User: The target is the bacterial ribonuclease VapC: MTLCDAGPLVALIDADEADHETCALALRTLALPLVTTWPAFTEAMYLLGRAGGSAGQQALWKLRLSRRLKIAELSRTAVERSATLMVKYADRPMDLADATLVALAEERGERRIFTLDDDFRVYRIHGRTRFEIIPS

The starting nanobody, numbered sequentially along its chain, is: QLQLVESGGGLVQAGGSLRLSCTASGSAAYMGWFRQGPGKEREFVAYIGIVLGLTYYADSVKGRFTISRDNAKNTLYLQMNSLKSEDTAVYYCAASRSASFVNPVWGKGTRVTVSS

The predicted pose of the binder on its target:
């Protein structure tokens, strides 16, 4: 199971993204479904709307509705942990989407993340474990 | 420069079937079919996203037409079943970097005539 940030979702759908080909190649190595959180999905939806309007947003919805993308529900503990993580990483800063992905990784014992955000090289799972970042 | 070559058009009776093919000389993020009937504007028929494999159809063709792609042959297909006289048109293959098909590359088209 691989967690997924907003960046790769946008890059897969919009071929004008600089990282489109990189993400397309990386996707070939990943098992579906990808797993994201509502904040990361919302960020991707916003960015696609700006880049290509309704068509990009419909493509993201189809990815979700075809079950190739799953949006994980966060437990109460993961929600509270997200707030703590944002304080811990306030100097970056850490946005809400990143915080929810780290909290989800901790709760589910997942280390693999599909992301274009180098900050995931800094974040730690349970304060000590590094993410396995795709693409590397 | 990306080139698109359609084939498979022809004359077919109403209720019949036909399969269109489009071979691409290079890669695209989205490929699709549009059509232009006599005296009408070019209209969307179906498209497929190449990376994710997701398909989209105009309401007028849902359940009758199926879009697919053979990645090894770099070939796009449109299987047209239960054809109606209203499906008579020149069918164009299109390739785009965007799902909205802004500034697509067009093929020259293949004519489909549905007779009663």
């Amino acid at each position: 199971m691989t967690l997924c940030d907003a960046g790769p979702l946008v890059a897969l759908i919009d071929a004008d993204e600089a990282d489109h080909e990189t993400c397309a190649l990386a996707l070939r190595t990943l098992a579906l479904p990808l797993v994201t959180t509502w904040p990361a999905f919302t960020e991707a939806m916003y960015l696609l709307g700006r880049a290509g309007g309704s068509a990009g947003q419909q493509a993201l919805w189809k990815l979700r509705l075809s079950r190739r993308l799953k949006i994980a529900e966060l437990s109460r503990t993961a929600v509270e942990r997200s707030a703590t993580l944002m304080v811990k990483y306030a100097d970056r800063p850490m946005d809400l989407a990143d915080a929810t992905l780290v909290a989800l990784a901790e709760e589910r014992g997942e280390r693999r993340i599909f992301t274009l955000d180098d900050d995931f090289r800094v974040y730690r799972i349970h304060g000590r474990t590094r993410f396995e970042i795709i693409p590397s | 420069q990306l080139q698109l070559v359609e084939s498979g058009g022809g004359l077919v009776q109403a209720g019949g079937s036909l399969r269109l093919s489009c071979t691409a000389s290079g890669s695209a993020a989205y490929m699709g079919w549009f059509r232009q009937g006599p005296g009408k504007e070019r209209e969307f028929v179906a498209y497929i996203g190449i990376v994710l494999g997701l398909t989209y159809y105009a309401d007028s063709v849902k359940g009758r037409f199926t879009i697919s792609r053979d990645n090894a042959k770099n070939t796009l297909y449109l299987q047209m079943n239960s054809l109606k006289s209203e499906d008579t048109a020149v069918y164009y293959c299109a390739a785009s970097r965007s799902a909205s098909f802004v500034n697509p590359v067009w093929g020259k088209g293949t004519r489909v005539t549905v007779s009663s």

Advisor: All structures and effects on binding discussed here are computer predictions, not measurements.

User: What does Y30->D/R97->N/A99->I do to the nanobody?

Advisor: It is predicted to diminish binding sharply. Originally, binder Y30 hydrogen-bonds to the backbone of target I13, binder R97 hydrogen-bonds to the backbone of target A15 and forms a salt bridge with D16, and binder A99 rests against target A55. The variant cannot be placed reliably, and no single substitution can be blamed.

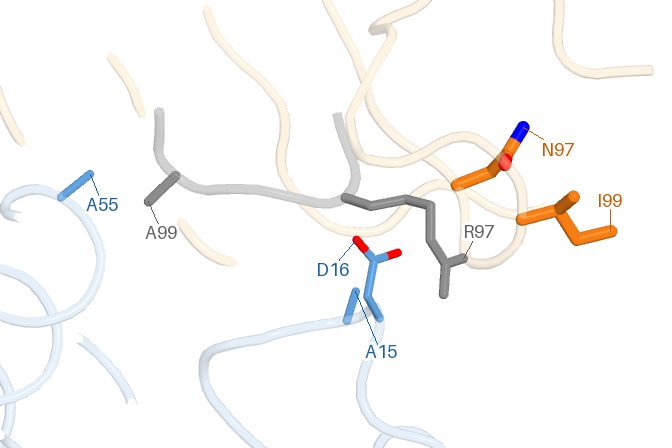
R97->N/A99->I is overlaid on the earlier pose near target A15, D16 and A55, with old side chains gray, new ones orange and target residues blue. Each close-up shows one of several predicted models, with close polar atoms joined by dashes; a bond that most other predictions lack is treated as absent in the text.

User: What about L54->D on the starting design?

Advisor: That ranks far lower. Binder L54 lies against target K62, L63 and R68, whereas the variant has no dependable pose. In this setting, a short, charged side chain may not make up for leucine's nonpolar contact.

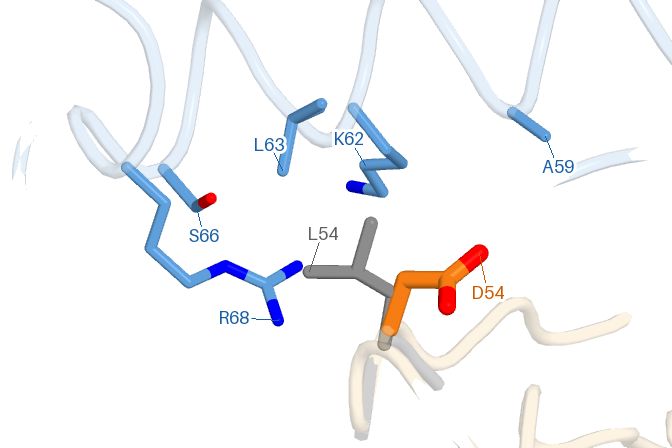
L54->D is shown with target K62, L63 and R68.

User: And L54->G?

Advisor: Predicted binding falls steeply from the start. Glycine has no side chain to lay against target K62, L63 and R68, a plausible cause, although the variant's placement is uncertain.

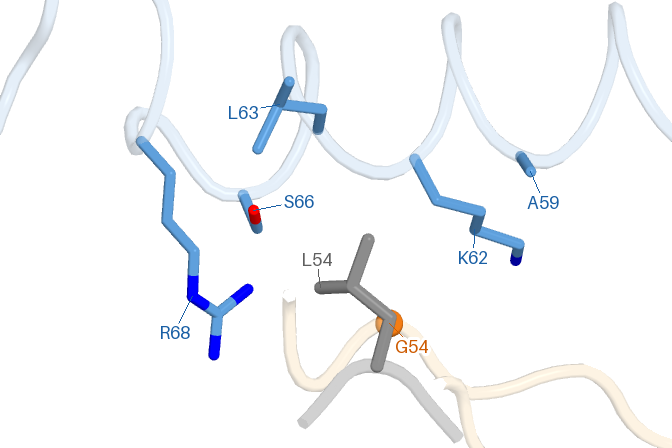
L54->G appears beside target K62, L63 and R68.

User: How does R97->F fare?

Advisor: It ranks far below the start. No clear binding mode emerges, but phenylalanine cannot reproduce arginine's salt bridge with target D16 or its side-chain hydrogen bonding, which suggests those polar interactions matter.

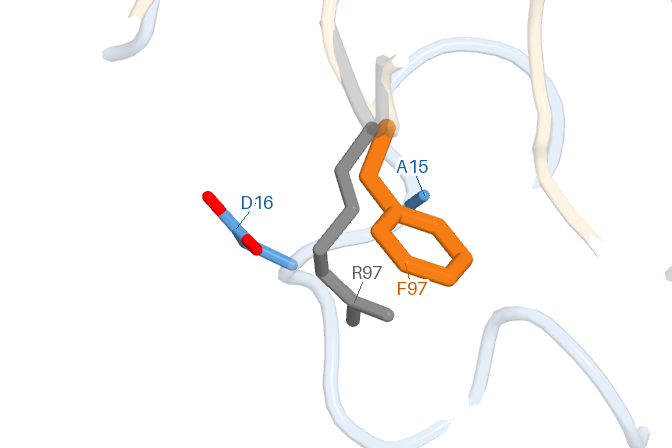
R97->F is overlaid on the earlier pose beside target A15 and D16.

User: What happens with V51->Y?

Advisor: Binding is predicted to diminish greatly. Binder V51 sits against A24 on a target helix. Tyrosine may be too bulky there, though there is no reliable pose to confirm it.

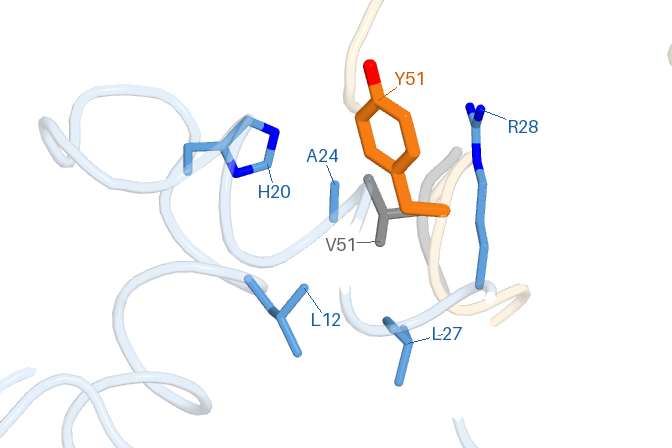
V51->Y is shown near target H20, A24 and L27.

User: And V51->A/S100->Q/N103->D?

Advisor: This design ranks lower than the start. Beforehand, binder V51 meets target A24, binder S100 grazes target A55, and binder N103 makes no consistent contact. Alanine might give up useful packing, but the new pose is uncertain and the effects cannot be separated.

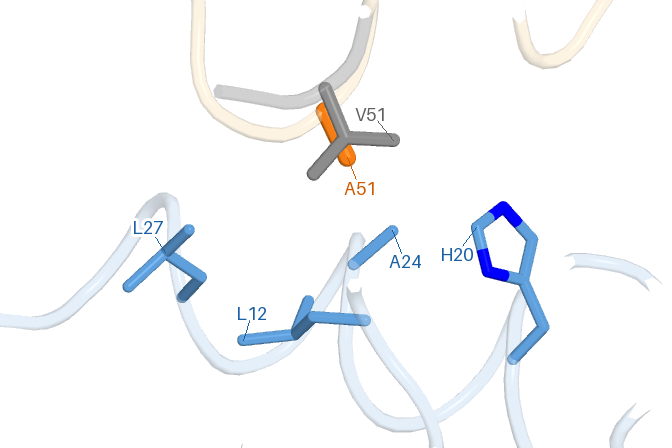
V51->A appears with target H20, A24 and L27.

User: What does L54->I/R97->K/S100->D give?

Advisor: It is predicted to diminish binding. Isoleucine keeps the nonpolar character facing target L63, and lysine the positive charge facing target D16, yet the variant finds no convincing pose. Altered side-chain shapes or the added aspartate could be responsible.

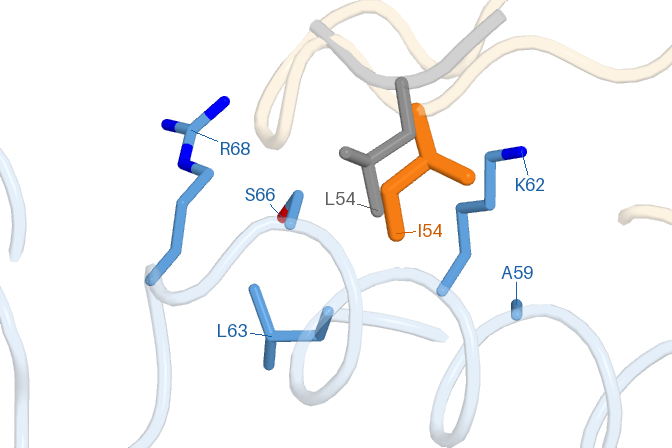
L54->I is drawn beside target K62, L63 and R68.

User: How about A29->Y?

Advisor: It ranks far lower, so the start remains the best design so far. Binder A29 only brushes target A15 and H20. A large ring may not fit at this edge, though where the variant sits is unclear.

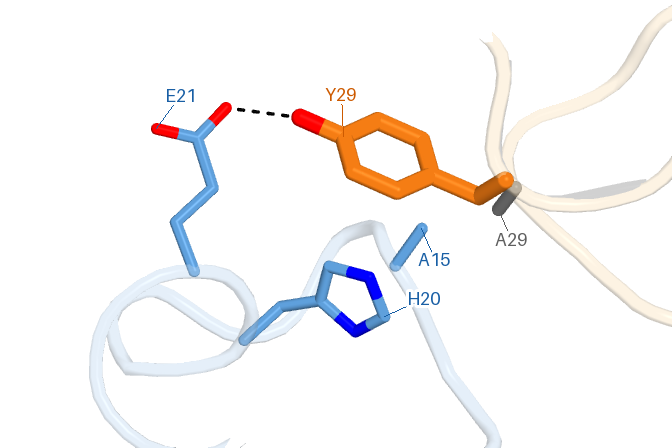
A29->Y is shown near target A15, H20 and E21.

User: And V51->M/Y56->I/R97->Y?

Advisor: A large drop in binding is predicted. The original residues contact target A24, K62 and the A15–D16 loop, respectively, and the replacements cannot be positioned with confidence. Losing arginine fits the R97->F result, but the other substitutions may contribute.

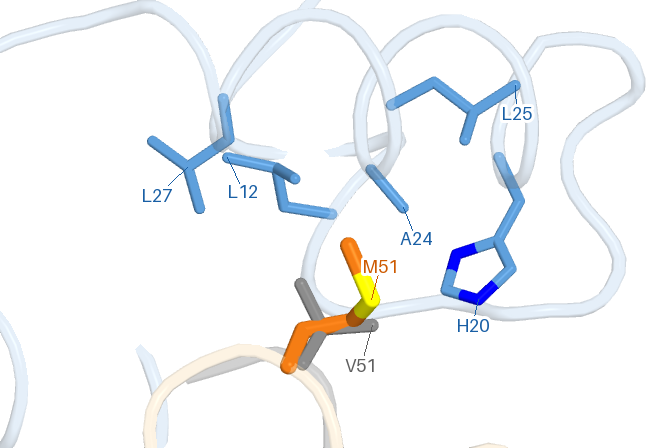
V51->M is overlaid on the earlier pose near target H20, A24 and L27.

User: What does A99->P do?

Advisor: It is predicted to boost binding and gives the best design so far. Proline keeps alanine's contact with target A55 and also reaches I13. Its ring probably adds nonpolar contact and may stiffen the binder loop. Elsewhere, binder Y30 settles against target I13 and binder Y56 against target A59, while binder T55 loses its backbone hydrogen bond to target K62.

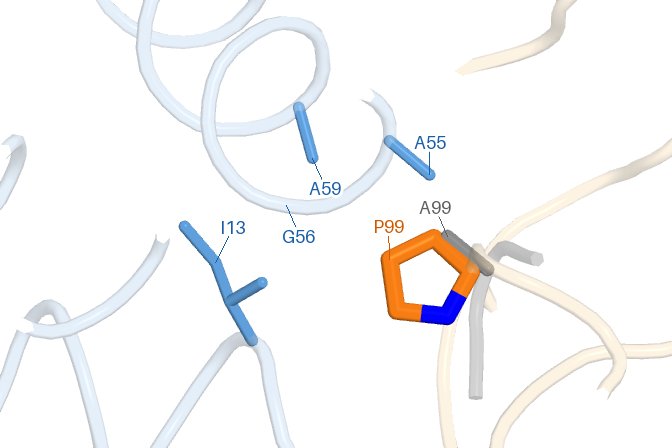
A99->P appears with target I13, A55, G56 and A59.

User: With P99 carried forward, how does L54->D fare?

Advisor: It ranks lower and is not kept. Leucine's packing against target K62, L63 and R68 gives way to glancing contact with A59, K62 and R68, apparently too little to compensate. Binder Y56 also loses its contact with target A59.

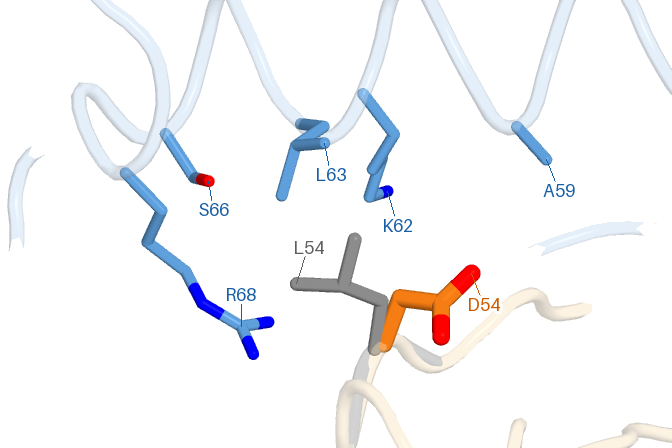
L54->D is shown with target A59, K62, L63 and R68.

User: What about Y56->F?

Advisor: This ranks higher, becoming the best design so far. The ring still lies against target A59 and K62 and now meets Q58, suggesting that this helix face suits an aromatic ring without the hydroxyl. Binder L52 gains contact with target L12, and binder T55 recovers its backbone hydrogen bond to target K62.

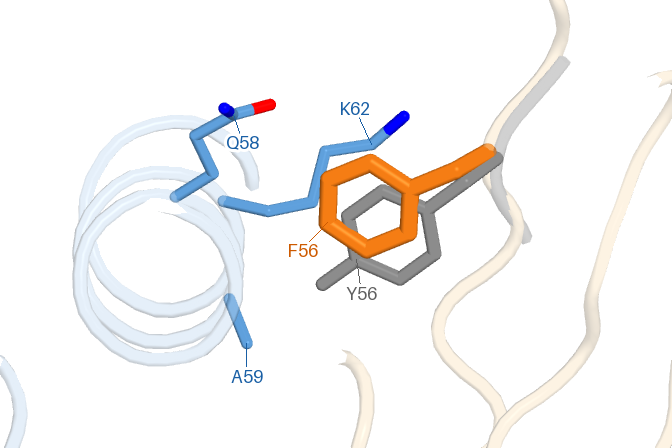
Y56->F is drawn beside target Q58, A59 and K62.

User: And L54->D with both F56 and P99 present?

Advisor: It is predicted to diminish binding sharply, so leucine stays. Aspartate again only skims target A59, K62 and R68, giving up leucine's packing without forming a salt bridge.

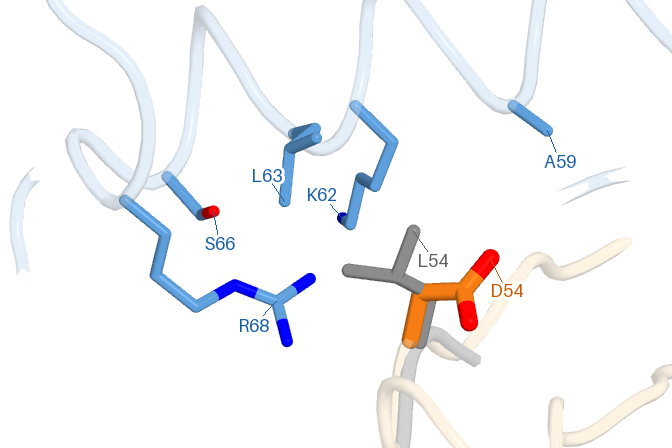
L54->D appears near target A59, K62, L63 and R68.

User: What happens with G49->S/L54->D/S98->T?

Advisor: The combination is predicted to boost binding and is now the best design so far. Binder D54 lacks leucine's contact with target L63, but rests against K62 and forms a salt bridge with R68. Binder position 49 still makes no consistent contact, binder T98 grazes target D16 as well as D14, and binder L52 loses target L12. Since L54->D alone ranks far lower, one or both companions may help aspartate pair with this positive patch, though the contacts do not show how.

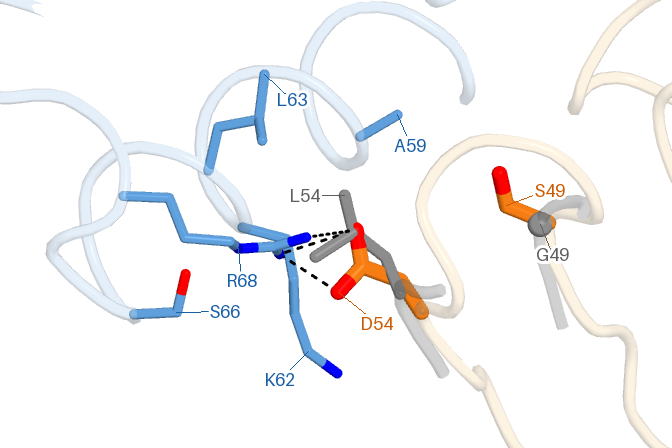
G49->S/L54->D is shown with target K62, L63 and R68.

User: And adding G53->E/S96->A to that design?

Advisor: It ranks higher, and both substitutions are kept. Neither position touches the target consistently before or after, so the contacts do not explain the gain.

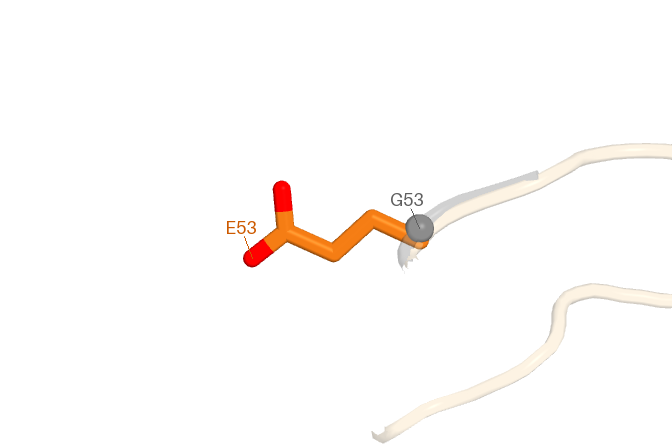
G53->E is shown with no target residue close enough to draw.

User: Which design is best overall?

Advisor: The one carrying G49->S/G53->E/L54->D/Y56->F/S96->A/S98->T/A99->P, which ranks far higher than the start and has a confidently predicted interface: QLQLVESGGGLVQAGGSLRLSCTASGSAAYMGWFRQGPGKEREFVAYISIVLEDTFYADSVKGRFTISRDNAKNTLYLQMNSLKSEDTAVYYCAAARTPSFVNPVWGKGTRVTVSS

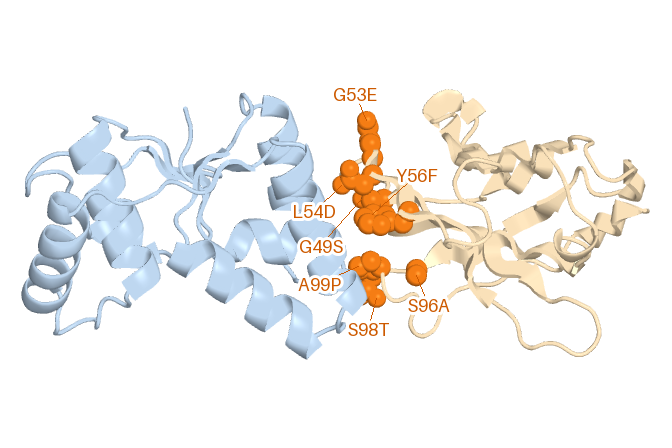
The whole final complex shows the target in pale blue and the binder in pale orange, with side chains that differ from the start as orange spheres.

User: What does this target want from a binder?

Advisor: At one patch, the predictions favor binder R97, hydrogen-bonding to the backbone of target A15 and pairing with D16. Nearby they favor binder Y30, hydrogen-bonding to the backbone of target I13, and binder P99, nestled against target I13 and A55.

Along the helices, they favor nonpolar side chains: compact binder V51 against target H20 and A24, binder L52 against target L63, and aromatic binder F56 against target Q58 and K62. Binder L52 and T55 add backbone hydrogen bonds to target R68 and K62, respectively.

At binder position 54, they favor either leucine for packing or an aspartate that pairs with target R68, seen only alongside binder S49 and T98. They disfavor glycine or an unaccompanied aspartate there, tyrosine at binder position 29 or 51, and every tested design that replaces binder R97.